Designing a Minibinder Against a Sensor Histidine Kinase

Target, a HAMP domain-containing sensor histidine kinase from Bacteroides sp. (possibly one domain of it): VHRGLDIIRTQGERLMEFTESFRHLSYLPPPDKRLFSLSGLLENLYELLQGDMQVRAISFSIRSAPSSIFLLGDENQFSQVLLNLLKNAMQALEGRAQGSIRVSLQQTTDRILIEIANNGPAILPEMQEKIFVPFFTTKTEGSGIGLSLCRQILRLHKGHLFVKESSSEQTVFCIELPLEEYGSEERANVP

Starting design, a 65-residue minibinder: MRRRVPYEDAPPATAEDVRIYSPRQRRLIARYLRDNRENLEPGEESVAAALREVMPEEFERIMAQ

Co-folded model of the target and the binder:
């Protein structure tokens, strides 16, 4: 954010938004990785969002297998990711009479999957990767950096964020976290 | 209940579920459970049971302090 930015309403504001978004992406601190309860994090986020979900008539539910999953990561950065994805899902449901958001937490042998599904309008196939490009957005609420920042945070945790599915029935965003940092000392000798 | 989140399905953790964590990570989880033992959720109690099965001596040592 240097000199040269004048008070030209439209073009100046666009340049300032780009500069500030670039600053956020450039200054993302390294994660302070600790073990934390994913269930606890989601409960806190639901408490934050439940009033707005009620006003918008959005139903919300969670599945978790197993019922308590611990993550190794920066809880504040994960909170930012999950909050952004939940808000993105709520925005996709704007104006919908029977909107729903479903969160699925699943632990497998080598990864943890976090899926956030909404029954809003489908994302065109050609857009499903473009929505993660910095500053690419047609949404009114976002500056075009929320999803790209989420993807960057997850890459710092060796994870991935992608659109698993998008159809007239639902759109599913998936977070995939490998368990390599969790370590696997279990020997594969119990058939 | 203390949780306001509407869960649809949340089966308890098993020994296999906790074996994905390294021994160091299991010790960290056990310390978390010890530090929160007065307020464990049912899912967390199932993790405690699973850890007791996988590493009984170490789990008891950690839970004792």
């Amino acid at each position: 954010v240097h000199r040269g930015l004048d008070i030209i309403r439209t073009q100046g504001e666009r340049l300032m938004e780009f500069t500030e978004s670039f600053r956020h992406l450039s200054y993302l601190p390294p994660p302070d990785k600790r073990l934390f309860s994913l269930s606890g994090l989601l409960e806190n986020l639901y408490e934050l969002l439940q009033g707005d979900m009620q006003v918008r008539a959005i139903s919300f539910s969670i599945r978790s297998a197993p019922s308590s999953i611990f993550l190794l990561g920066d809880e504040n950065q994960f909170s930012q990711v999950l909050l952004n994805l939940l808000k993105n899902a709520m925005q996709a449901l704007e104006g919908r009479a029977q909107g729903s958001i479903r969160v699925s937490l699943q632990q497998t042998t080598d990864r943890i999957l976090i899926e956030i599904a909404n029954n809003g309008p489908a994302i065109l196939p050609e857009m499903q990767e473009k929505i993660f490009v910095p500053f690419f957005t047609t949404k009114t609420e976002g500056s075009g950096i929320g999803l790209s920042l989420c993807r960057q945070i997850l890459r710092l945790h060796k994870g991935h964020l992608f659109v698993k599915e998008s159809s007239s029935e639902q759109t599913v965003f998936c977070i995939e976290l490998p368990l390599e940092e969790y370590g696997s000392e279990e020997r594969a000798n119990v058939p | 209940m203390r949780r306001r989140v509407p869960y649809e399905d949340a089966p308890p953790a098993t020994a296999e579920d906790v074996r994905i964590y390294s021994p160091r990570q299991r010790r960290l989880i056990a310390r978390y459970l010890r530090d929160n033992r007065e307020n464990l959720e049912p899912g967390e109690e199932s993790v405690a049971a699973a850890l007791r099965e996988v590493m009984p001596e170490e789990f008891e040592r950690i839970m004792a302090q």

Sensor histidine kinases help bacteria respond to their surroundings by passing on signals through phosphorylation. No binding has been measured here: every structure, and every effect of a mutation, is a computed prediction.

The modelled site centers on a target strand running from Phe60 to Ala65 and the loop after it, Pro66 to Ser68. An N-terminal loop of the binder lies along this stretch, and binder residues Pro6, Glu8, Asp9 and Pro11 form backbone-to-backbone hydrogen bonds with target residues Ile62, Ser64 and Ser67. To one side is a target helix carrying Glu43 and Tyr46, which offers both a negative charge and an aromatic ring. To the other is a greasy patch that includes target residues Leu35 and Phe70, met by the binder's Tyr21, Ile29, Tyr32 and Val47. Each mutant below is compared with the incumbent, the best design so far, which at first is the starting design.

The first mutant is Y7H, in the binder's N-terminal loop. Tyr7 packs against target Ile62, and histidine offers a smaller, more polar ring. The mutation is predicted to be strongly harmful, and the incumbent stays. The model no longer settles on a trustworthy pose, so no new contacts can be read. A likely reason is that histidine covers the greasy Ile62 less well.

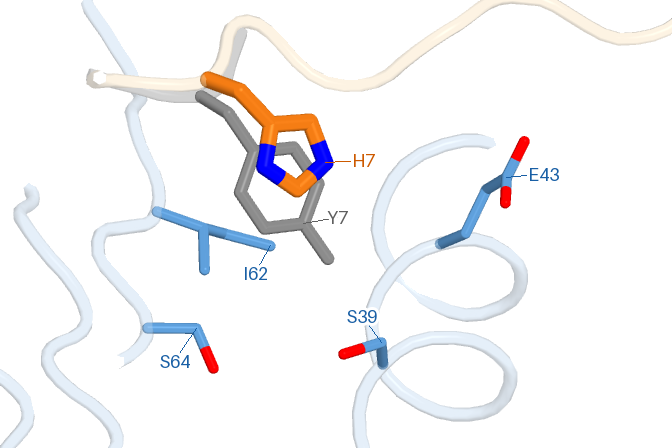
Y7H in close-up, with the old side chain gray, the new one orange, and target residues Ser39, Glu43, Ile62 and Ser64 blue. Only one of the repeated predictions is pictured each time, with dashes for its possible hydrogen bonds; the text counts only contacts that most of the models share.

Next comes A13G, further along the same loop. Ala13 rests on target Pro66, and the mutation removes only its methyl group. Even so, it is predicted to be strongly harmful, and the incumbent is kept. The pose is again unreliable. Losing the methyl probably weakens the contact with Pro66, though that alone hardly accounts for so large an effect.

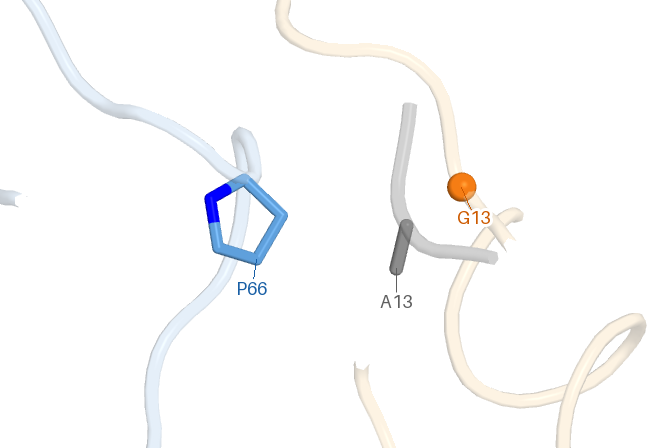
A13G laid onto the pose of the earlier design, beside target residue Pro66.

The mutant R4V/V5D changes two neighbors in the loop. Arg4 only grazes target Tyr46 and Gln50, while Val5 packs against target Glu43, Tyr46 and Ile62. Together the mutations are predicted to be harmful, so the incumbent holds. No dependable pose emerges. The pair removes a positive charge and adds a negative one near Glu43, so repulsion is a plausible cause, but the two mutations cannot be separated here.

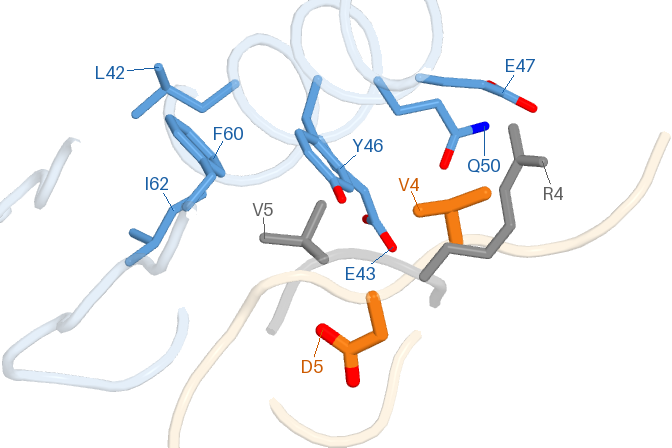
R4V/V5D in close-up, with target residues Leu42, Glu43, Tyr46, Glu47, Gln50, Phe60 and Ile62.

E44F lies in the binder's third helix, where Glu44 makes only slight contact with target Ser37 and Ser68. The mutation swaps a charged side chain for a large aromatic one. It is predicted to be strongly harmful and is not carried forward. The interface cannot be modelled with confidence. One possible reason is that a bulky, greasy ring finds little to match it beside two small, polar serines.

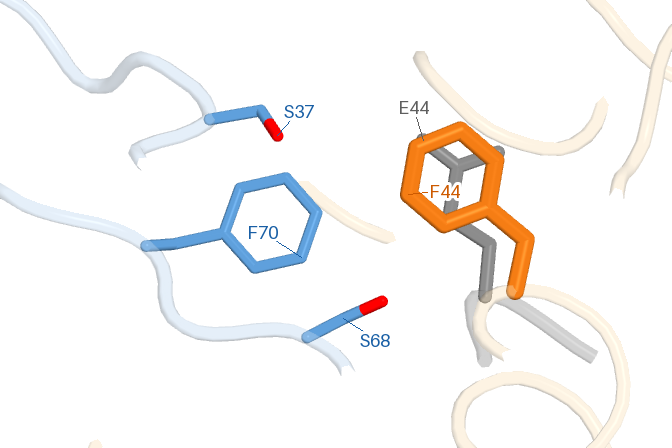
E44F in close-up, with target residues Ser37, Ser68 and Phe70.

V5R returns to Val5 and its contacts with target Glu43, Tyr46 and Ile62. Arginine brings a positive charge close to the negative Glu43, which might seem attractive. The prediction is nevertheless strongly harmful, and the incumbent remains. The pose is lost. Any attraction to Glu43 apparently fails to repay the loss of a compact, greasy side chain.

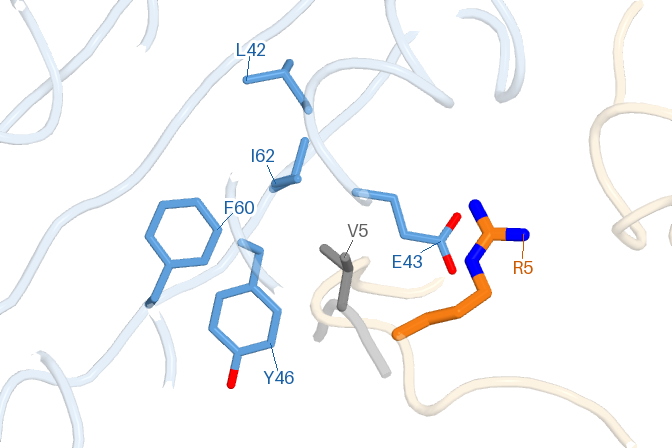
V5R in close-up, with target residues Leu42, Glu43, Tyr46, Phe60 and Ile62.

P6A alters the next residue. Pro6 packs against target Tyr46, Phe60 and Ser61, and its backbone hydrogen-bonds to the backbone of Ile62. This mutation is predicted to be harmless, giving no reason to replace the incumbent. Ala6 keeps Ser61 and the backbone bond but loses Tyr46 and Phe60, while the binder's Val5 picks up contact with Phe60. The surviving backbone bond may explain why so little changes.

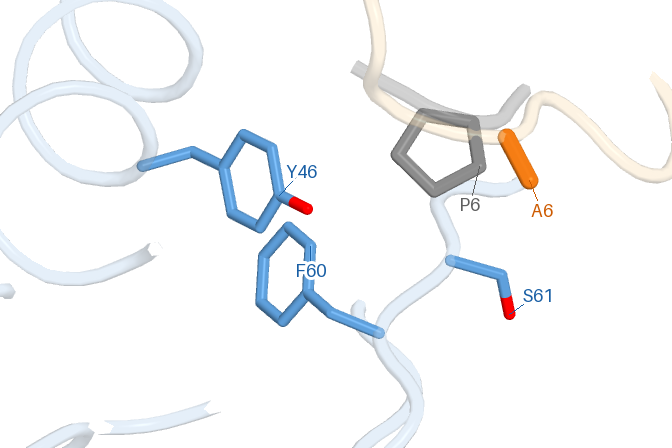
P6A in close-up, with target residues Tyr46, Phe60 and Ser61.

V5F/I29L joins two distant sites. Val5 touches target Glu43, Tyr46 and Ile62, and Ile29, in the second helix, packs against target Leu35 and Phe70. Both replacements are greasy. The combination is predicted to be strongly harmful, and the incumbent survives. With no reliable pose, the contacts cannot say which mutation matters more. Phenylalanine may simply be too large for the space valine fills, but that remains a guess.

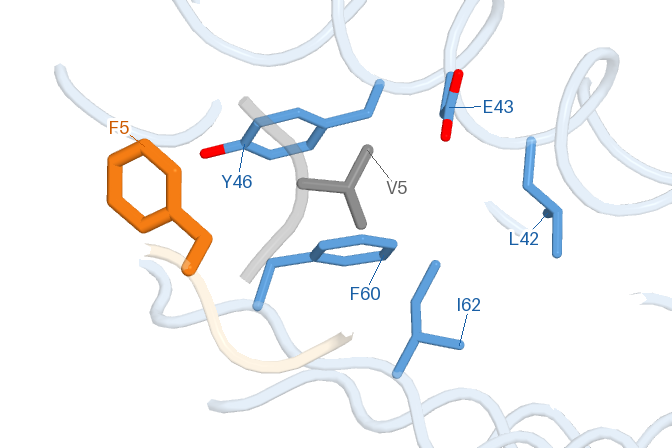
V5F, from the mutant V5F/I29L, laid onto the pose of the earlier design, with target residues Leu42, Glu43, Tyr46, Phe60 and Ile62.

V5T is a subtler test of the same valine, with its contacts to target Glu43, Tyr46 and Ile62. Threonine is nearly the same size but carries a hydroxyl group. The mutation is predicted to be harmful, so Val5 stays. Here too the model gives no firm pose. Since size barely changes, the added polarity is the likelier problem.

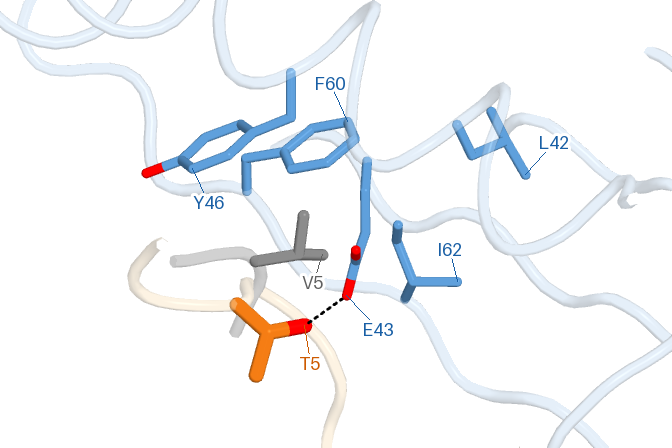
V5T in close-up, with target residues Leu42, Glu43, Tyr46, Phe60 and Ile62.

A10L enlarges a small loop residue that packs against target Ser67. It is predicted to be harmless, and the incumbent is unchanged. Leu10 still packs against Ser67. Elsewhere, the binder's Arg3 reaches target Gln50, Tyr21 reaches Leu35, and Gln25 hydrogen-bonds to the backbone of Gly183, while Ala13 loses Pro66 and Tyr21 loses its hydrogen bond to Gln107. These gains and losses may roughly cancel.

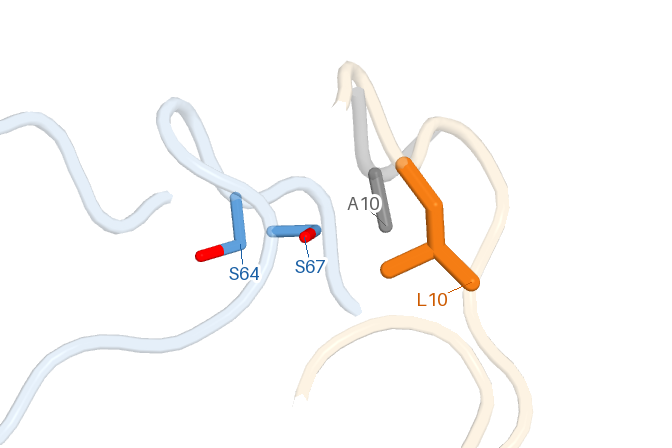
A10L in close-up, with target residues Ser64 and Ser67.

G43E adds a charged side chain at the binder's Gly43, in the third helix, which only brushes target Ser67 and Ser68. The mutation is predicted to be harmful and is dropped. The pose becomes uncertain. The bulk of glutamate may be unwelcome where glycine had none, though such slight contacts do not settle the matter.

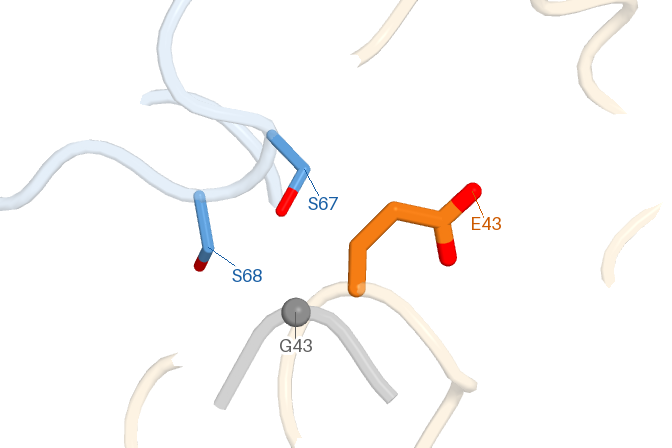
G43E in close-up, with target residues Ser67 and Ser68.

P6D puts a negative charge where Pro6 touches target Tyr46, Phe60 and Ser61 and bonds through its backbone to Ile62. Like P6A, it is predicted to be harmless, and the incumbent stays in place. Asp6 keeps Ser61 and the backbone bond, and Val5 again gains Phe60. That two such different side chains give the same result suggests that the backbone matters more here than the side chain.

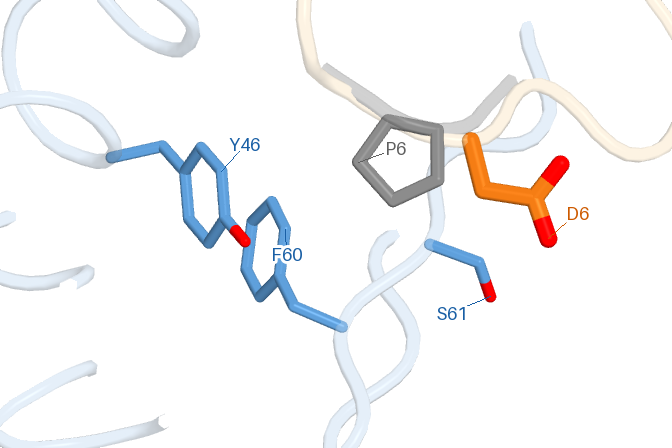
P6D in close-up, with target residues Tyr46, Phe60 and Ser61.

R4K exchanges one positively charged side chain for another at a position that only grazes target Tyr46 and Gln50. It is predicted to be helpful, and the mutant becomes the new incumbent. Lys4 still lightly touches Tyr46, but no longer Gln50. The positive charge is retained, yet the contacts do not explain the improvement.

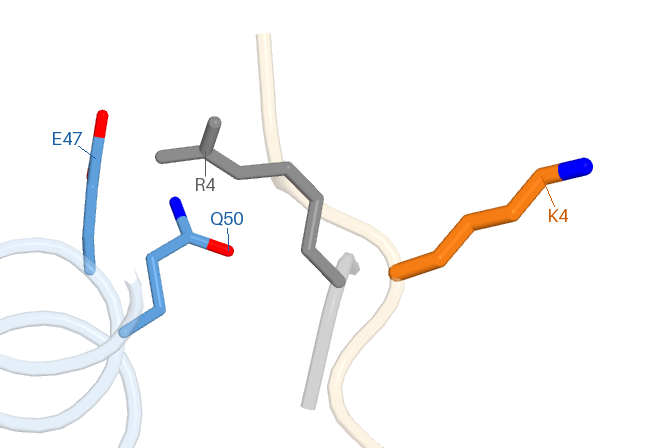
R4K in close-up, with target residues Glu47 and Gln50.

Y7F is made in this new incumbent, where the binder's Tyr7 hydrogen-bonds to target Glu43 and packs against Ile62. The mutation removes only the hydroxyl group. It is predicted to be harmful, and Tyr7 is retained. Phe7 packs against target Ser39, Glu43 and Ile62, but its hydrogen bond is gone. Also lost are a salt bridge from the binder's Arg2 to Glu43 and the backbone bond between the binder's Asp9 and target Ser64. Extra packing apparently does not replace the hydroxyl's bond to Glu43.

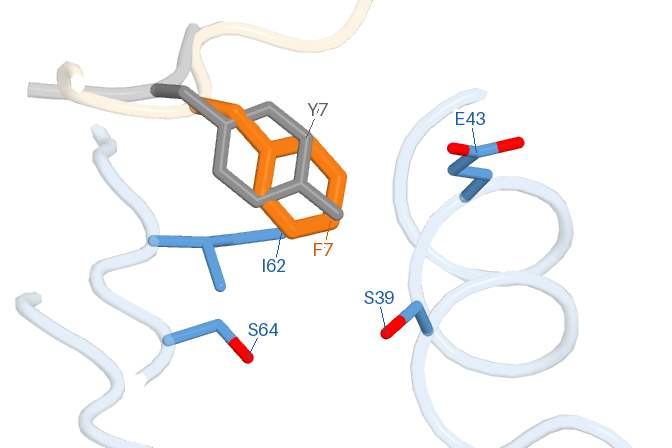
Y7F in close-up, with target residues Ser39, Glu43, Ile62 and Ser64.

I20A/R31E changes two helical residues. Ile20, in the first helix, packs against target Thr109 and Leu179; Arg31, in the second, has no steady contact with the target. The pair is predicted to be helpful and is carried forward. Ala20 keeps Thr109 but loses Leu179, Glu31 still makes no steady contact, and the Arg2 salt bridge to Glu43 disappears. Fewer contacts do not explain a gain, and the credit cannot be divided between the two mutations.

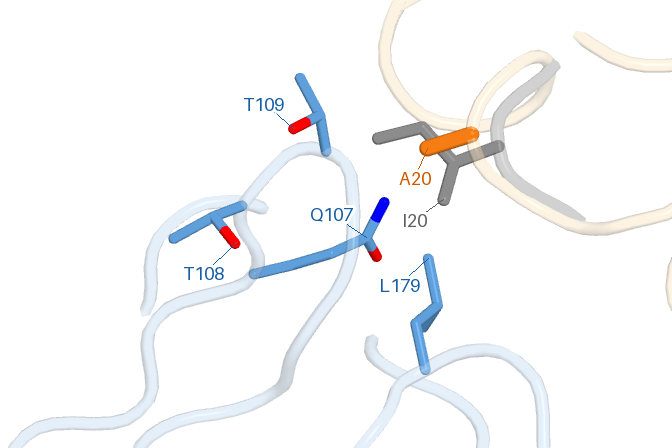
I20A, from the mutant I20A/R31E, with target residues Gln107, Thr108, Thr109 and Leu179.

D9G strips the side chain from a loop residue whose backbone bonds to the backbone of target Ser64. In the starting design, Asp9 also packs against target Arg63. The mutation is predicted to be strongly harmful, and the incumbent stands. Gly9 keeps the backbone bond, so that bond alone is not enough. Loss of a negative charge near the positive Arg63 is a reasonable explanation.

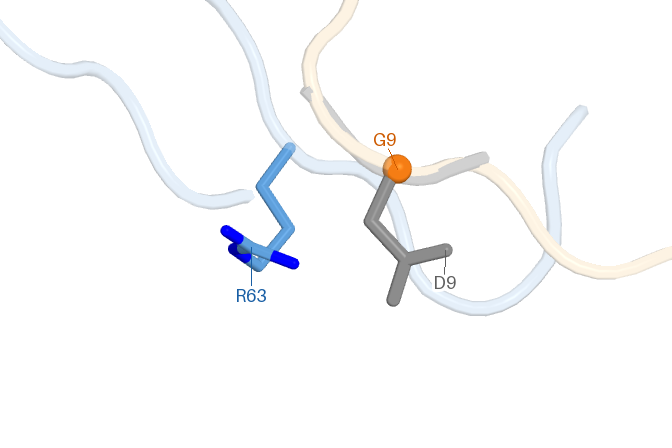
D9G in close-up, with target residue Arg63.

Q25M replaces a polar residue in the second helix with a greasy one. Gln25 hydrogen-bonds to the backbone of target Leu179. The change is predicted to be helpful, and the mutant takes over as incumbent. Met25 packs against target Leu35, Leu72 and Glu180; the binder's Ser22 gains a hydrogen bond to Glu180, and its Tyr32 gains contact with Leu35. Methionine's greasy side chain probably suits the two leucines better than glutamine did.

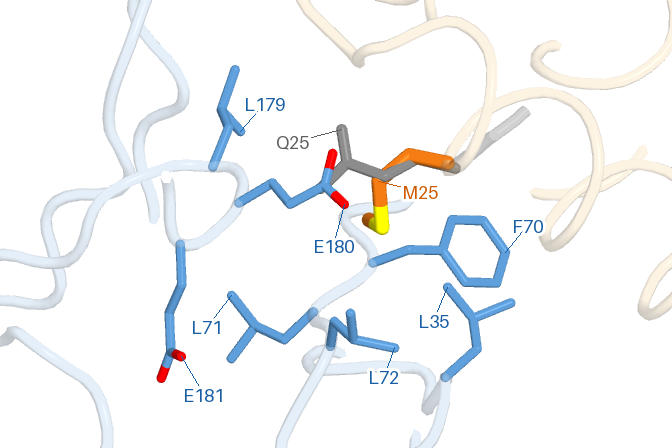
Q25M in close-up, with target residues Leu35, Phe70, Leu71, Leu72, Leu179, Glu180 and Glu181.

Y21H/I29V alters two residues near the greasy patch. Tyr21 packs against target Phe70 and Leu179 and hydrogen-bonds to Gln107 and to the backbone of Phe70, while Ile29 packs against Leu35 and Phe70. Together the mutations are predicted to be harmful and are not adopted. His21 keeps only Leu179, whereas Val29 retains both of its contacts and Met25 gains Phe70. The losses at position 21 are the likelier cause, but the pair does not prove it.

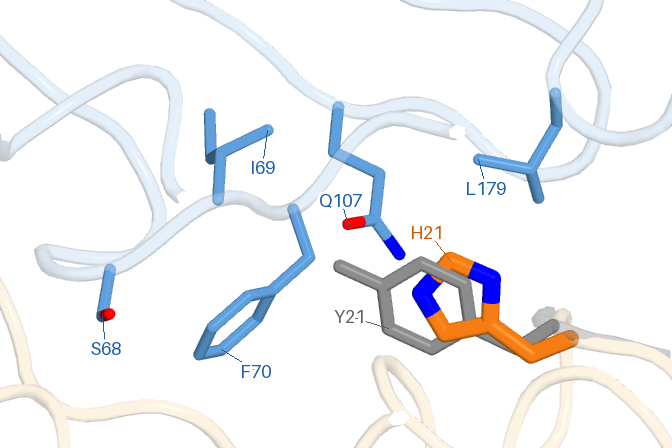
Y21H, from the mutant Y21H/I29V, with target residues Ser68, Ile69, Phe70, Gln107 and Leu179.

The best design is therefore the incumbent carrying R4K, I20A, R31E and Q25M, which together are predicted to be strongly helpful relative to the starting design.

Final design: MRRKVPYEDAPPATAEDVRAYSPRMRRLIAEYLRDNRENLEPGEESVAAALREVMPEEFERIMAQ

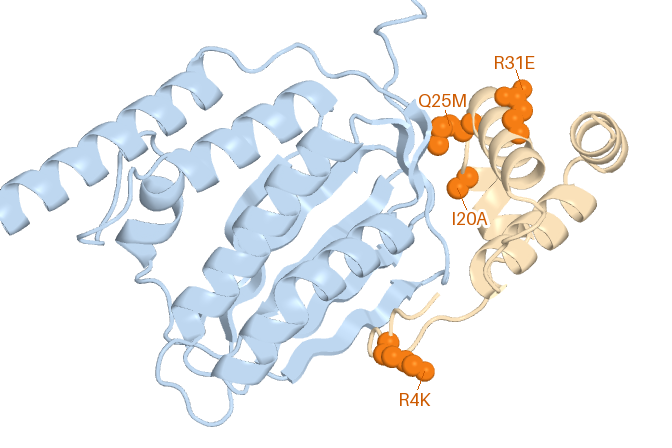
The whole final complex, with the target pale blue, the binder pale orange, and the side chains that differ from the start shown as orange spheres.

What does this target want from a binder? Along the strand from Phe60 to Ala65, the predictions favor a loop that keeps its backbone hydrogen bonds. Position 6 tolerates alanine or aspartate while its bond to Ile62 holds, and position 10 tolerates leucine. Position 9 favors aspartate over glycine, perhaps because of Arg63, and position 13 favors alanine over glycine against Pro66.

Beside Glu43, Tyr46 and Ile62, position 5 favors a compact, greasy valine. Threonine and arginine are both predicted to be harmful there, as are aspartate and phenylalanine in mutants that also changed another residue. Position 7 favors tyrosine, whose ring covers Ile62 and whose hydroxyl can serve Glu43; neither histidine nor phenylalanine replaces it. Lysine is preferred to arginine at position 4, for reasons the contacts leave open.

Around Leu35, Phe70 and Leu72, the predictions favor greasy side chains, with methionine at position 25 the clearest case. Tyrosine at position 21 appears worth keeping, although its replacement was tested only alongside I29V. The benefit of I20A/R31E belongs to the pair until each mutation is tested alone. Finally, the predictions advise against phenylalanine at position 44 and glutamate at position 43, near the target's serines: even a position with little contact can be costly to change.